The site on the urease accessory protein UreE poses a mixed chemical problem. Its strands and loops set positively charged arginines beside nonpolar leucines and a proline, so a binder must accommodate both charge and greasy surface within a small area.

Target sequence: MLYTAIVARRGQYDLAGRDAEFVELTWQQRQKRRIRAVTDRGREVGILLPEGGLLQDGDLLGPGDPPLVVRAAPELVLVIWPRSREEMGRVAHQIGNRHIQAWITEEAIVVLDDSVLSQQLQAAGVPYRREVRPLAGSPVPPPAGGHHHHDDP

Starting design, a 67-residue minibinder with three helices: DEAKRLLIKLFFMSDEDIDEEELEFYVEMAEDLTPEDFQKFYNRVMKFIKRQAKKKKKKKKKKKKKQ

Here is the predicted structure of the unmutated complex.
Amino acid sequence: MLYTAIVARRGQYDLAGRDAEFVELTWQQRQKRRIRAVTDRGREVGILLPEGGLLQDGDLLGPGDPPLVVRAAPELVLVIWPRSREEMGRVAHQIGNRHIQAWITEEAIVVLDDSVLSQQLQAAGVPYRREVRPLAGSPVPPPAGGHHHHDDP
Amino acid sequence: DEAKRLLIKLFFMSDEDIDEEELEFYVEMAEDLTPEDFQKFYNRVMKFIKRQAKKKKKKKKKKKKKQ
Repeated sequence: MLYTAIVARRGQYDLAGRDAEFVELTWQQRQKRRIRAVTDRGREVGILLPEGGLLQDGDLLGPGDPPLVVRAAPELVLVIWPRSREEMGRVAHQIGNRHIQAWITEEAIVVLDDSVLSQQLQAAGVPYRREVRPLAGSPVPPPAGGHHHHDDP
Repeated sequence: DEAKRLLIKLFFMSDEDIDEEELEFYVEMAEDLTPEDFQKFYNRVMKFIKRQAKKKKKKKKKKKKKQ
């Protein structure tokens, strides 16, 4: 079965007690235009969107019946706890220079695992840990030129 | 046959490297779409292709202007 569209986002549909079929996709997979995956029911499916980066946790895919729902799959990340505002700035600058996507809160920076970055963090004594976690939210947008922009009139 | 031509055009315009096995996988799955669903997919692909061609034209203009 080929899924070619996002029919609805999380919160915009109701399964009305119907059993959903799920496909687990990492954030990295959700950036792709084409994905071959196996659902929680053992079905091999294709997902083909002309534009990448559109898939989100909770998306309802079509065409087709039964409905197929995207679930964020766990993936290896670095969780970084900079010790000061200055260190937060320096780490974020390094991440930006390498064009790495980041999830940033007041307390921590989360990125996909990167061996060079982890070596730099270790050398600088910046506290960090590897974790396996789903990345359901959106990253901080990179500077202009790092994202696909769809403002074409 | 229409599905194959559409996907070849899509992947070419996306600058994607795709082998024959992977192409055939998506062609076969696209051929299983209903005519209505294929038409919707076709329209999305063509809209994307048009947008990509326009985007590449703008990038070439910017390079010329800066040189």

Every structure here is predicted, and every binding outcome is inferred from those structures rather than measured. Each trial mutates the baseline, meaning the best binder so far.

For T34S+N43K, the model expects binding to fall. Binder positions 34, in a loop, and 43, in helix 3, make no lasting target contact before or after. Helix 1 rearranges its packing and binder Glu16 loses its salt bridge to target Arg33, but the contacts do not explain how the mutations cause this.

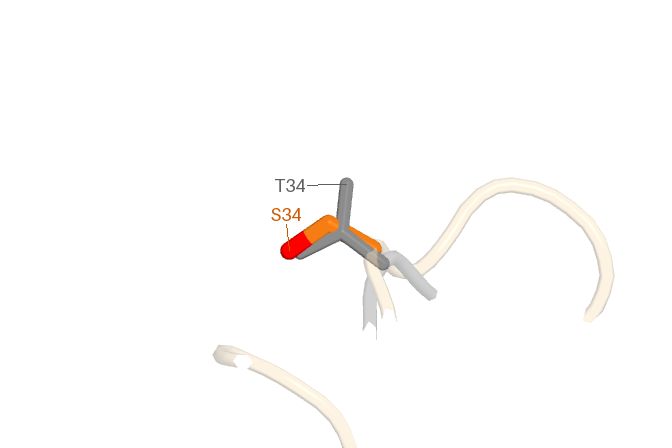
T34S, with no target residue near enough to draw; close-ups show old side chains in gray, new ones in orange and target residues in blue. Throughout, dashed lines are the polar contacts of just the one model drawn; the description keeps to bonds found in a majority of the models.

The predicted effect of E21D+E22N is weaker target engagement. In helix 2, binder Glu21 and Glu22 form salt bridges with target Arg36 and Arg34, respectively. The shorter Asp21 loses contact, while the neutral Asn22 only grazes target Arg36. Reach and charge may both matter here.

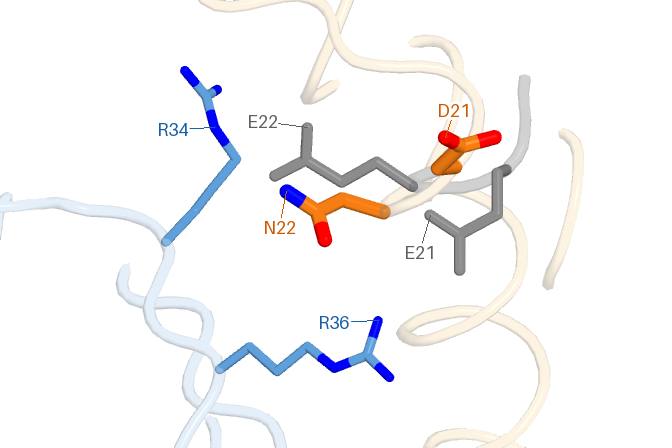
E21D and E22N with target Arg34 and Arg36.

Binding after E22N+F48Y+K55R is predicted to be much weaker. Binder Asn22 trades the salt bridge for a hydrogen bond to target Arg36. In helix 3, Tyr48 keeps the packing against target Pro50 and Glu51 and adds a hydrogen bond to target Arg33, while position 55 stays off the interface. The new hydrogen bonds apparently fail to compensate, though the size of the drop is unexplained.

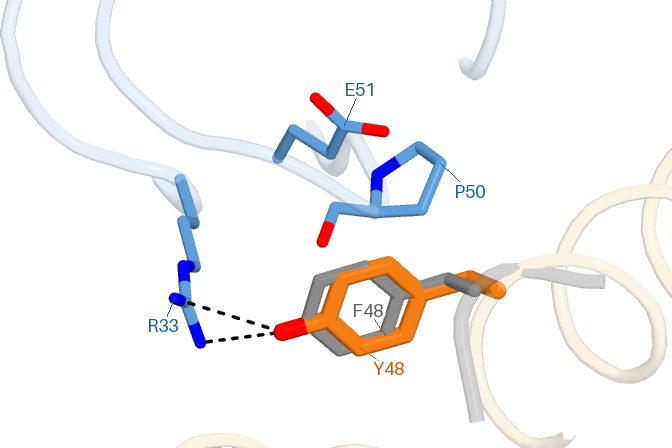
F48Y with target Arg33, Pro50 and Glu51.

The E21D+Y26M+K55R change hurts modelled binding. Binder Asp21 again loses target Arg36, and Arg55 makes no lasting contact. In helix 2, Met26 packs against target Arg34, Ile35, Gly46 and Leu48 but cannot make the tyrosine's hydrogen bond to the target Ile35 backbone. This trial cannot separate these effects.

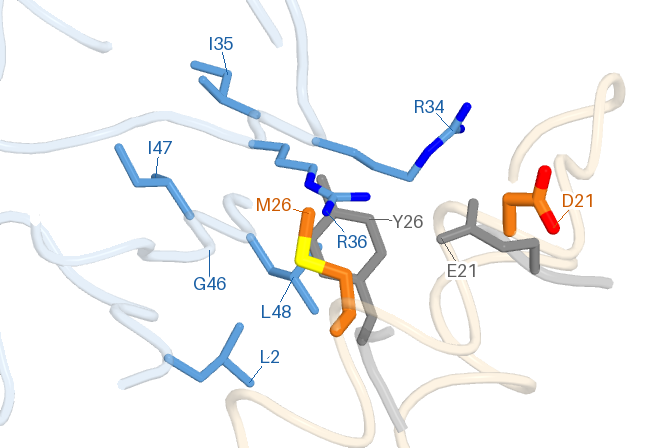
Y26M and E21D with target Leu2, Arg34 to Arg36 and Gly46 to Leu48.

For F11L+E22Q, the computed verdict is unfavorable. In helix 1, binder Phe11 lies against target Arg34 and Leu48, whereas the smaller Leu11 touches target Leu48 and Pro50. Binder Gln22 has glutamate's length without its charge and loses target Arg34, suggesting that length alone is not enough.

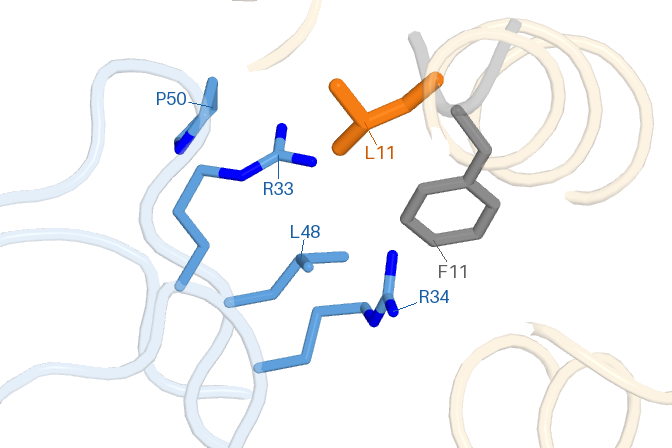
F11L with target Arg33, Arg34, Leu48 and Pro50.

With E16Y+R51T, the model expects binding to fall sharply. The mutations remove salt bridges from binder Glu16, in a loop, to target Arg33 and Arg34, and from binder Arg51, in helix 3, to target Glu51. The variant cannot be placed reliably, so lost charge pairing is only a plausible cause.

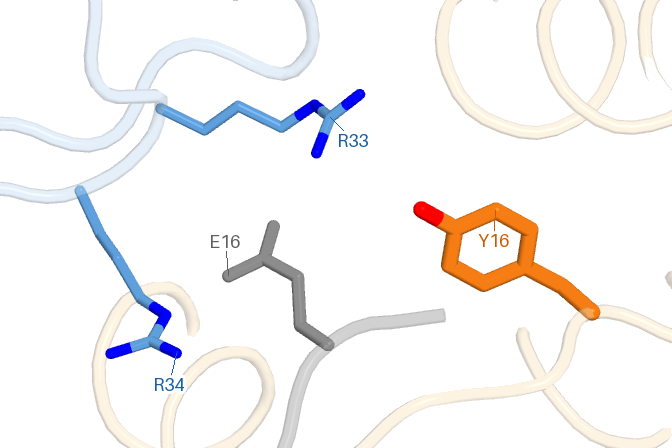
E16Y, overlaid on the baseline pose, with target Arg33 and Arg34.

The predicted effect of L10A+S14A is stronger engagement, and this variant becomes the baseline. In helix 1, binder Leu10 packed against target Leu48 and Pro50, and binder Ser14 against target Arg33. Neither alanine keeps those contacts, and the pose shifts: binder Ile8 reaches target Leu48, and binder Phe11 moves from target Arg34 to Arg33 and Pro50. Smaller side chains may let the helix seat better, even though binder Glu16 gives up its salt bridges.

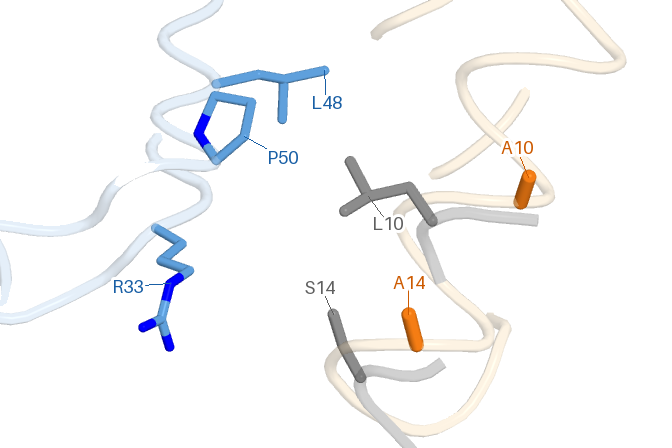
L10A and S14A with target Arg33, Leu48 and Pro50.

Binding after Y26W+L33R+V45A is predicted to drop steeply. Binder Trp26 loses tyrosine's hydrogen bonds to the backbone of target Ile35 and Arg36, along with its packing on target Leu48. In the binder's loop, Arg33 gains hydrogen bonds to the backbone of target Leu2 and Pro63, while binder Ala45 still touches target Pro50. Tryptophan may be too bulky, but it is not tested alone.

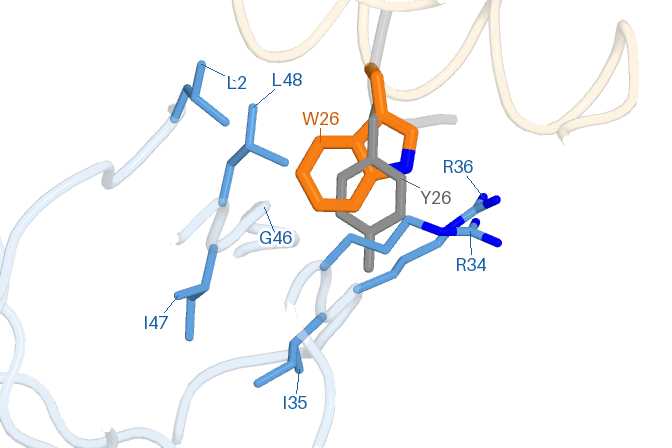
Y26W with target Leu2, Arg34 to Arg36 and Gly46 to Leu48.

The I18Y+Y26M+D32Q change helps modelled binding and is carried forward as the baseline. Binder Met26 gives up the backbone hydrogen bonds and packs against target Ile35, Arg36, Gly46 and Leu48, a surface that may suit a flexible nonpolar chain. Binder Gln32 sits against target Met1, which aspartate only brushed, and Tyr18 in the binder's loop just reaches target Arg34. No single mutation earns the credit. Y26M fared differently earlier, with other partners and another baseline.

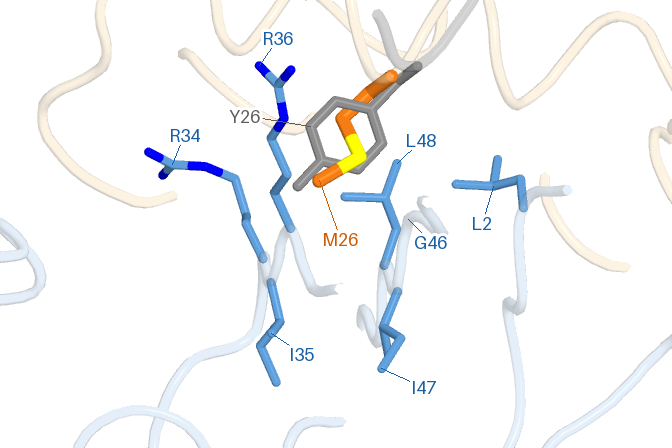
Y26M with target Leu2, Arg34 to Arg36 and Gly46 to Leu48.

For E22N+D37E+F48Y, the computed call is unfavorable. Binder Glu37, in helix 3, retains the contact with target Pro63, and binder Tyr48 adds a hydrogen bond to target Arg33. However, binder Asn22 forfeits the salt bridge to target Arg34, and binder Asp15 loses its bridge to target Arg33. Weaker charge pairing is a likely cost.

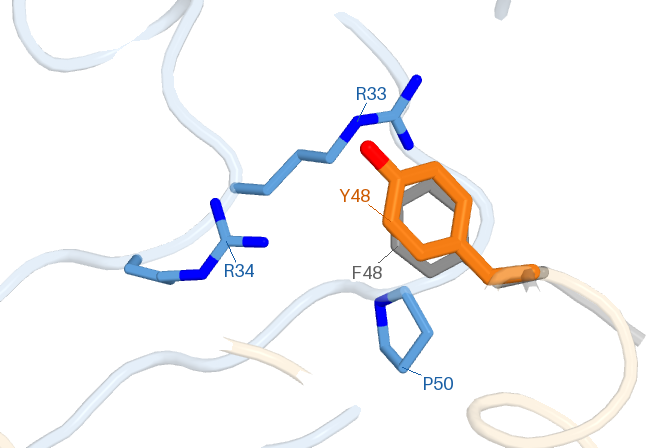
F48Y with target Arg33, Arg34 and Pro50.

Given F48R+R51E, the model expects binding to decline. Binder Arg48 still packs against target Arg33 and Pro50, but brings a positive charge close to that arginine, which probably repels it. Binder Glu51 loses the hydrogen bond that its predecessor donated to the target Pro50 backbone.

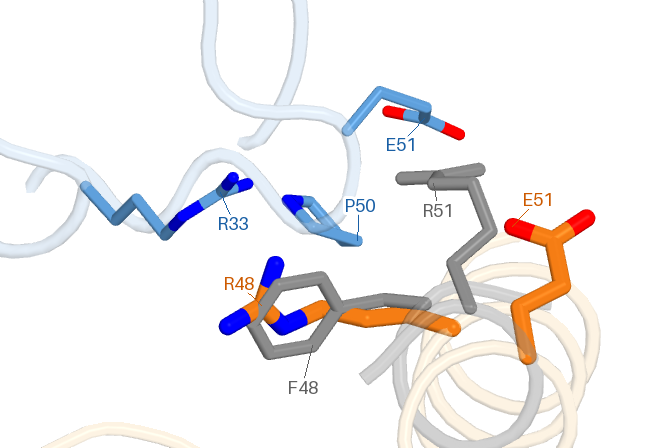
F48R and R51E with target Arg33, Pro50 and Glu51.

The predicted effect of D15Q+E21D+F25L is reduced engagement. Binder Gln15, in helix 1, cannot maintain aspartate's salt bridges to target Arg33 and Arg34, and binder Asp21 again loses target Arg36. In helix 2, Phe25 covered target Arg36, Glu44 and Val45, while Leu25 reaches only the arginine. Each mutation thins the interface, so all may contribute.

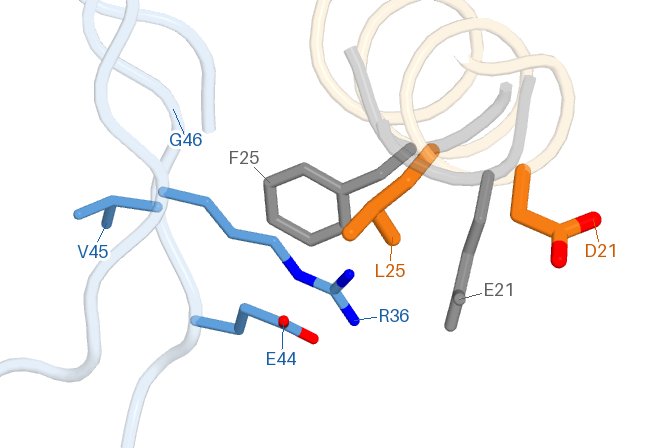
F25L and E21D with target Arg36, Glu44, Val45 and Gly46.

Binding after E22N+F48Y is predicted to weaken. Binder Tyr48 packs against target Arg33 and Pro50 much as phenylalanine did, while binder Asn22 again loses target Arg34. The earlier decline evidently does not require D37E, and the missing salt bridge is the more obvious suspect.

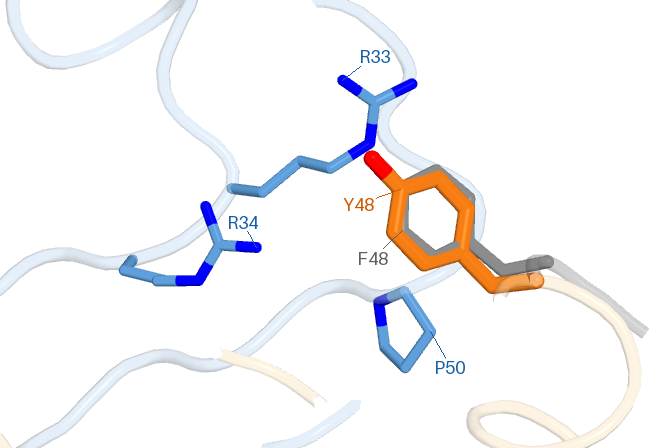
F48Y with target Arg33, Arg34 and Pro50.

The F12W+A30V+F41Q change badly hurts modelled binding. In the baseline, binder Phe12 rests on target Arg34 and Leu48, binder Ala30 brushes target Leu2, and binder Phe41 covers target Thr4, Leu48 and Pro50. No dependable pose emerges for the variant. Crowding at binder positions 12 and 30, or a polar group at 41, could be responsible.

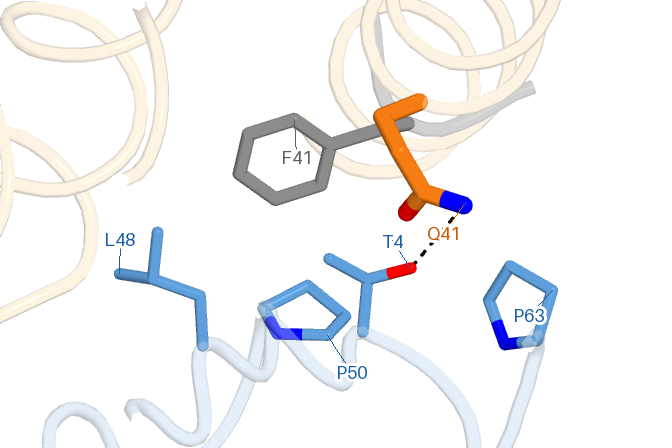
F41Q with target Thr4, Leu48, Pro50 and Pro63.

For D15N+F48Y, the computed verdict is neutral, and the baseline stays. Binder Asn15 replaces the salt bridges with a hydrogen bond to target Arg34, and binder Tyr48 preserves the ring's packing. Charge at position 15 therefore looks dispensable in this combination. F48Y appears tolerated too, which points to E22N as the liability when those two are paired.

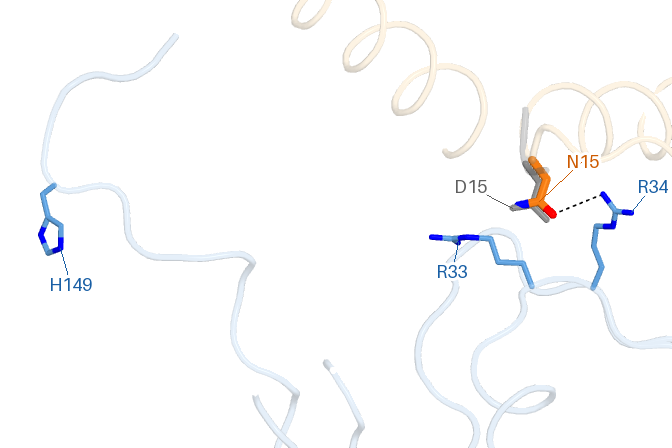
D15N with target Arg33, Arg34 and His149.

With D17S+L33N+D37N, the model expects binding to hold, so the baseline is kept. Like aspartate, binder Ser17 hydrogen-bonds to target Arg34 through its backbone, which may explain why the side chain can change. Binder Asn37 still touches target Pro63, and binder Asn33 adds a hydrogen bond to the target Leu2 backbone, with no net predicted gain.

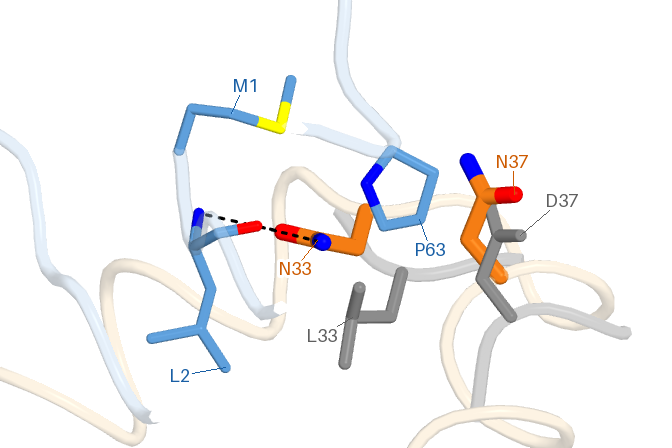
L33N and D37N with target Met1, Leu2 and Pro63.

The predicted effect of E16Y+M26L+M29Q is far weaker engagement, with no trustworthy pose. Binder Met29 had packed against target Met1, Leu2 and Val45, nonpolar partners that may suit glutamine poorly. Branched leucine may also fit binder position 26 less well than methionine. Binder Glu16 only grazed target Arg34, yet both variants carrying E16Y lack a clear pose, so it remains a suspect.

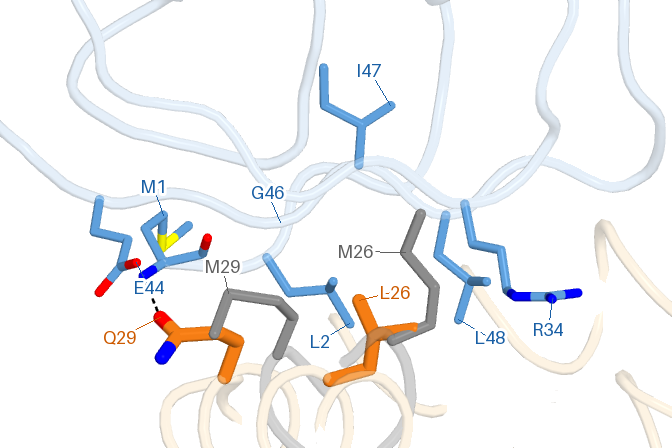
M29Q and M26L with target Met1, Leu2, Arg34, Glu44 and Gly46 to Leu48.

Binding after E16D+D17E+F41D is predicted to be greatly reduced. In the binder's loop, Asp16 makes no lasting contact and Glu17 loses the backbone hydrogen bond to target Arg34. Binder Asp41 hydrogen-bonds to target Thr4 but abandons target Leu48 and Pro50, and binder Ile8 and Met26 also leave that leucine. A charge in place of the ring probably disrupts this nonpolar cluster.

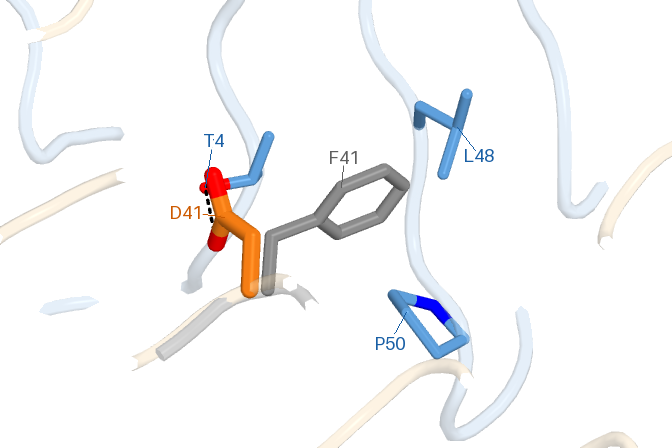
F41D with target Thr4, Leu48 and Pro50.

The best design overall carries L10A+S14A+I18Y+Y26M+D32Q. It has a confidently modelled interface and is predicted to bind better than the starting design.

Final sequence: DEAKRLLIKAFFMADEDYDEEELEFMVEMAEQLTPEDFQKFYNRVMKFIKRQAKKKKKKKKKKKKKQ

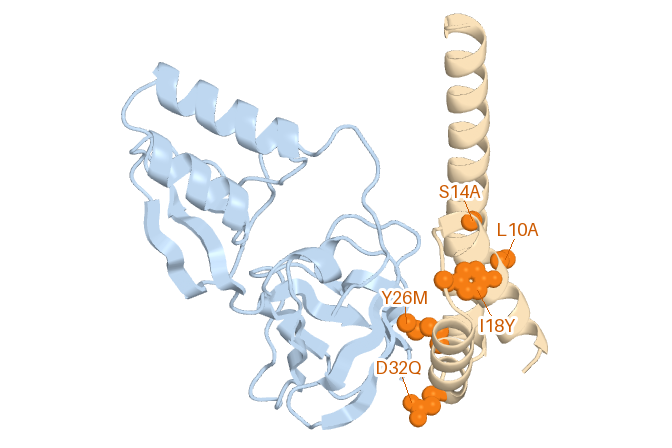
The final complex, with the target in pale blue, the binder in pale orange and side chains that differ from the start as orange spheres.

The predictions favor nonpolar cover over target Leu48 and Pro50, supplied by binder Ile8, Phe11, Phe12 and Phe41, with small residues at binder positions 10 and 14. Along helix 2, they favor Phe25, Met26 and Met29 against the target's strands and N-terminus. Glutamates at binder positions 21 and 22 supply the reach and charge to pair with target Arg36 and Arg34. Binder position 48 suits phenylalanine or tyrosine, and binder Arg44 and Arg51 provide polar contacts around target Thr4, Pro50 and Glu51. Binder positions 15, 17, 33 and 37 appear to accept some small, neutral polar side chains.

Most mutations were tested in groups, so the cautions are inferences. The predictions argue against shortening binder Glu21, neutralizing Glu22, placing polar residues at 29 or 41, and introducing tyrosine at 16 or tryptophan at 12 or 26. They also disfavor a positive charge beside target Arg33, and trading a salt bridge at binder position 22 or nonpolar packing at 41 for a new hydrogen bond.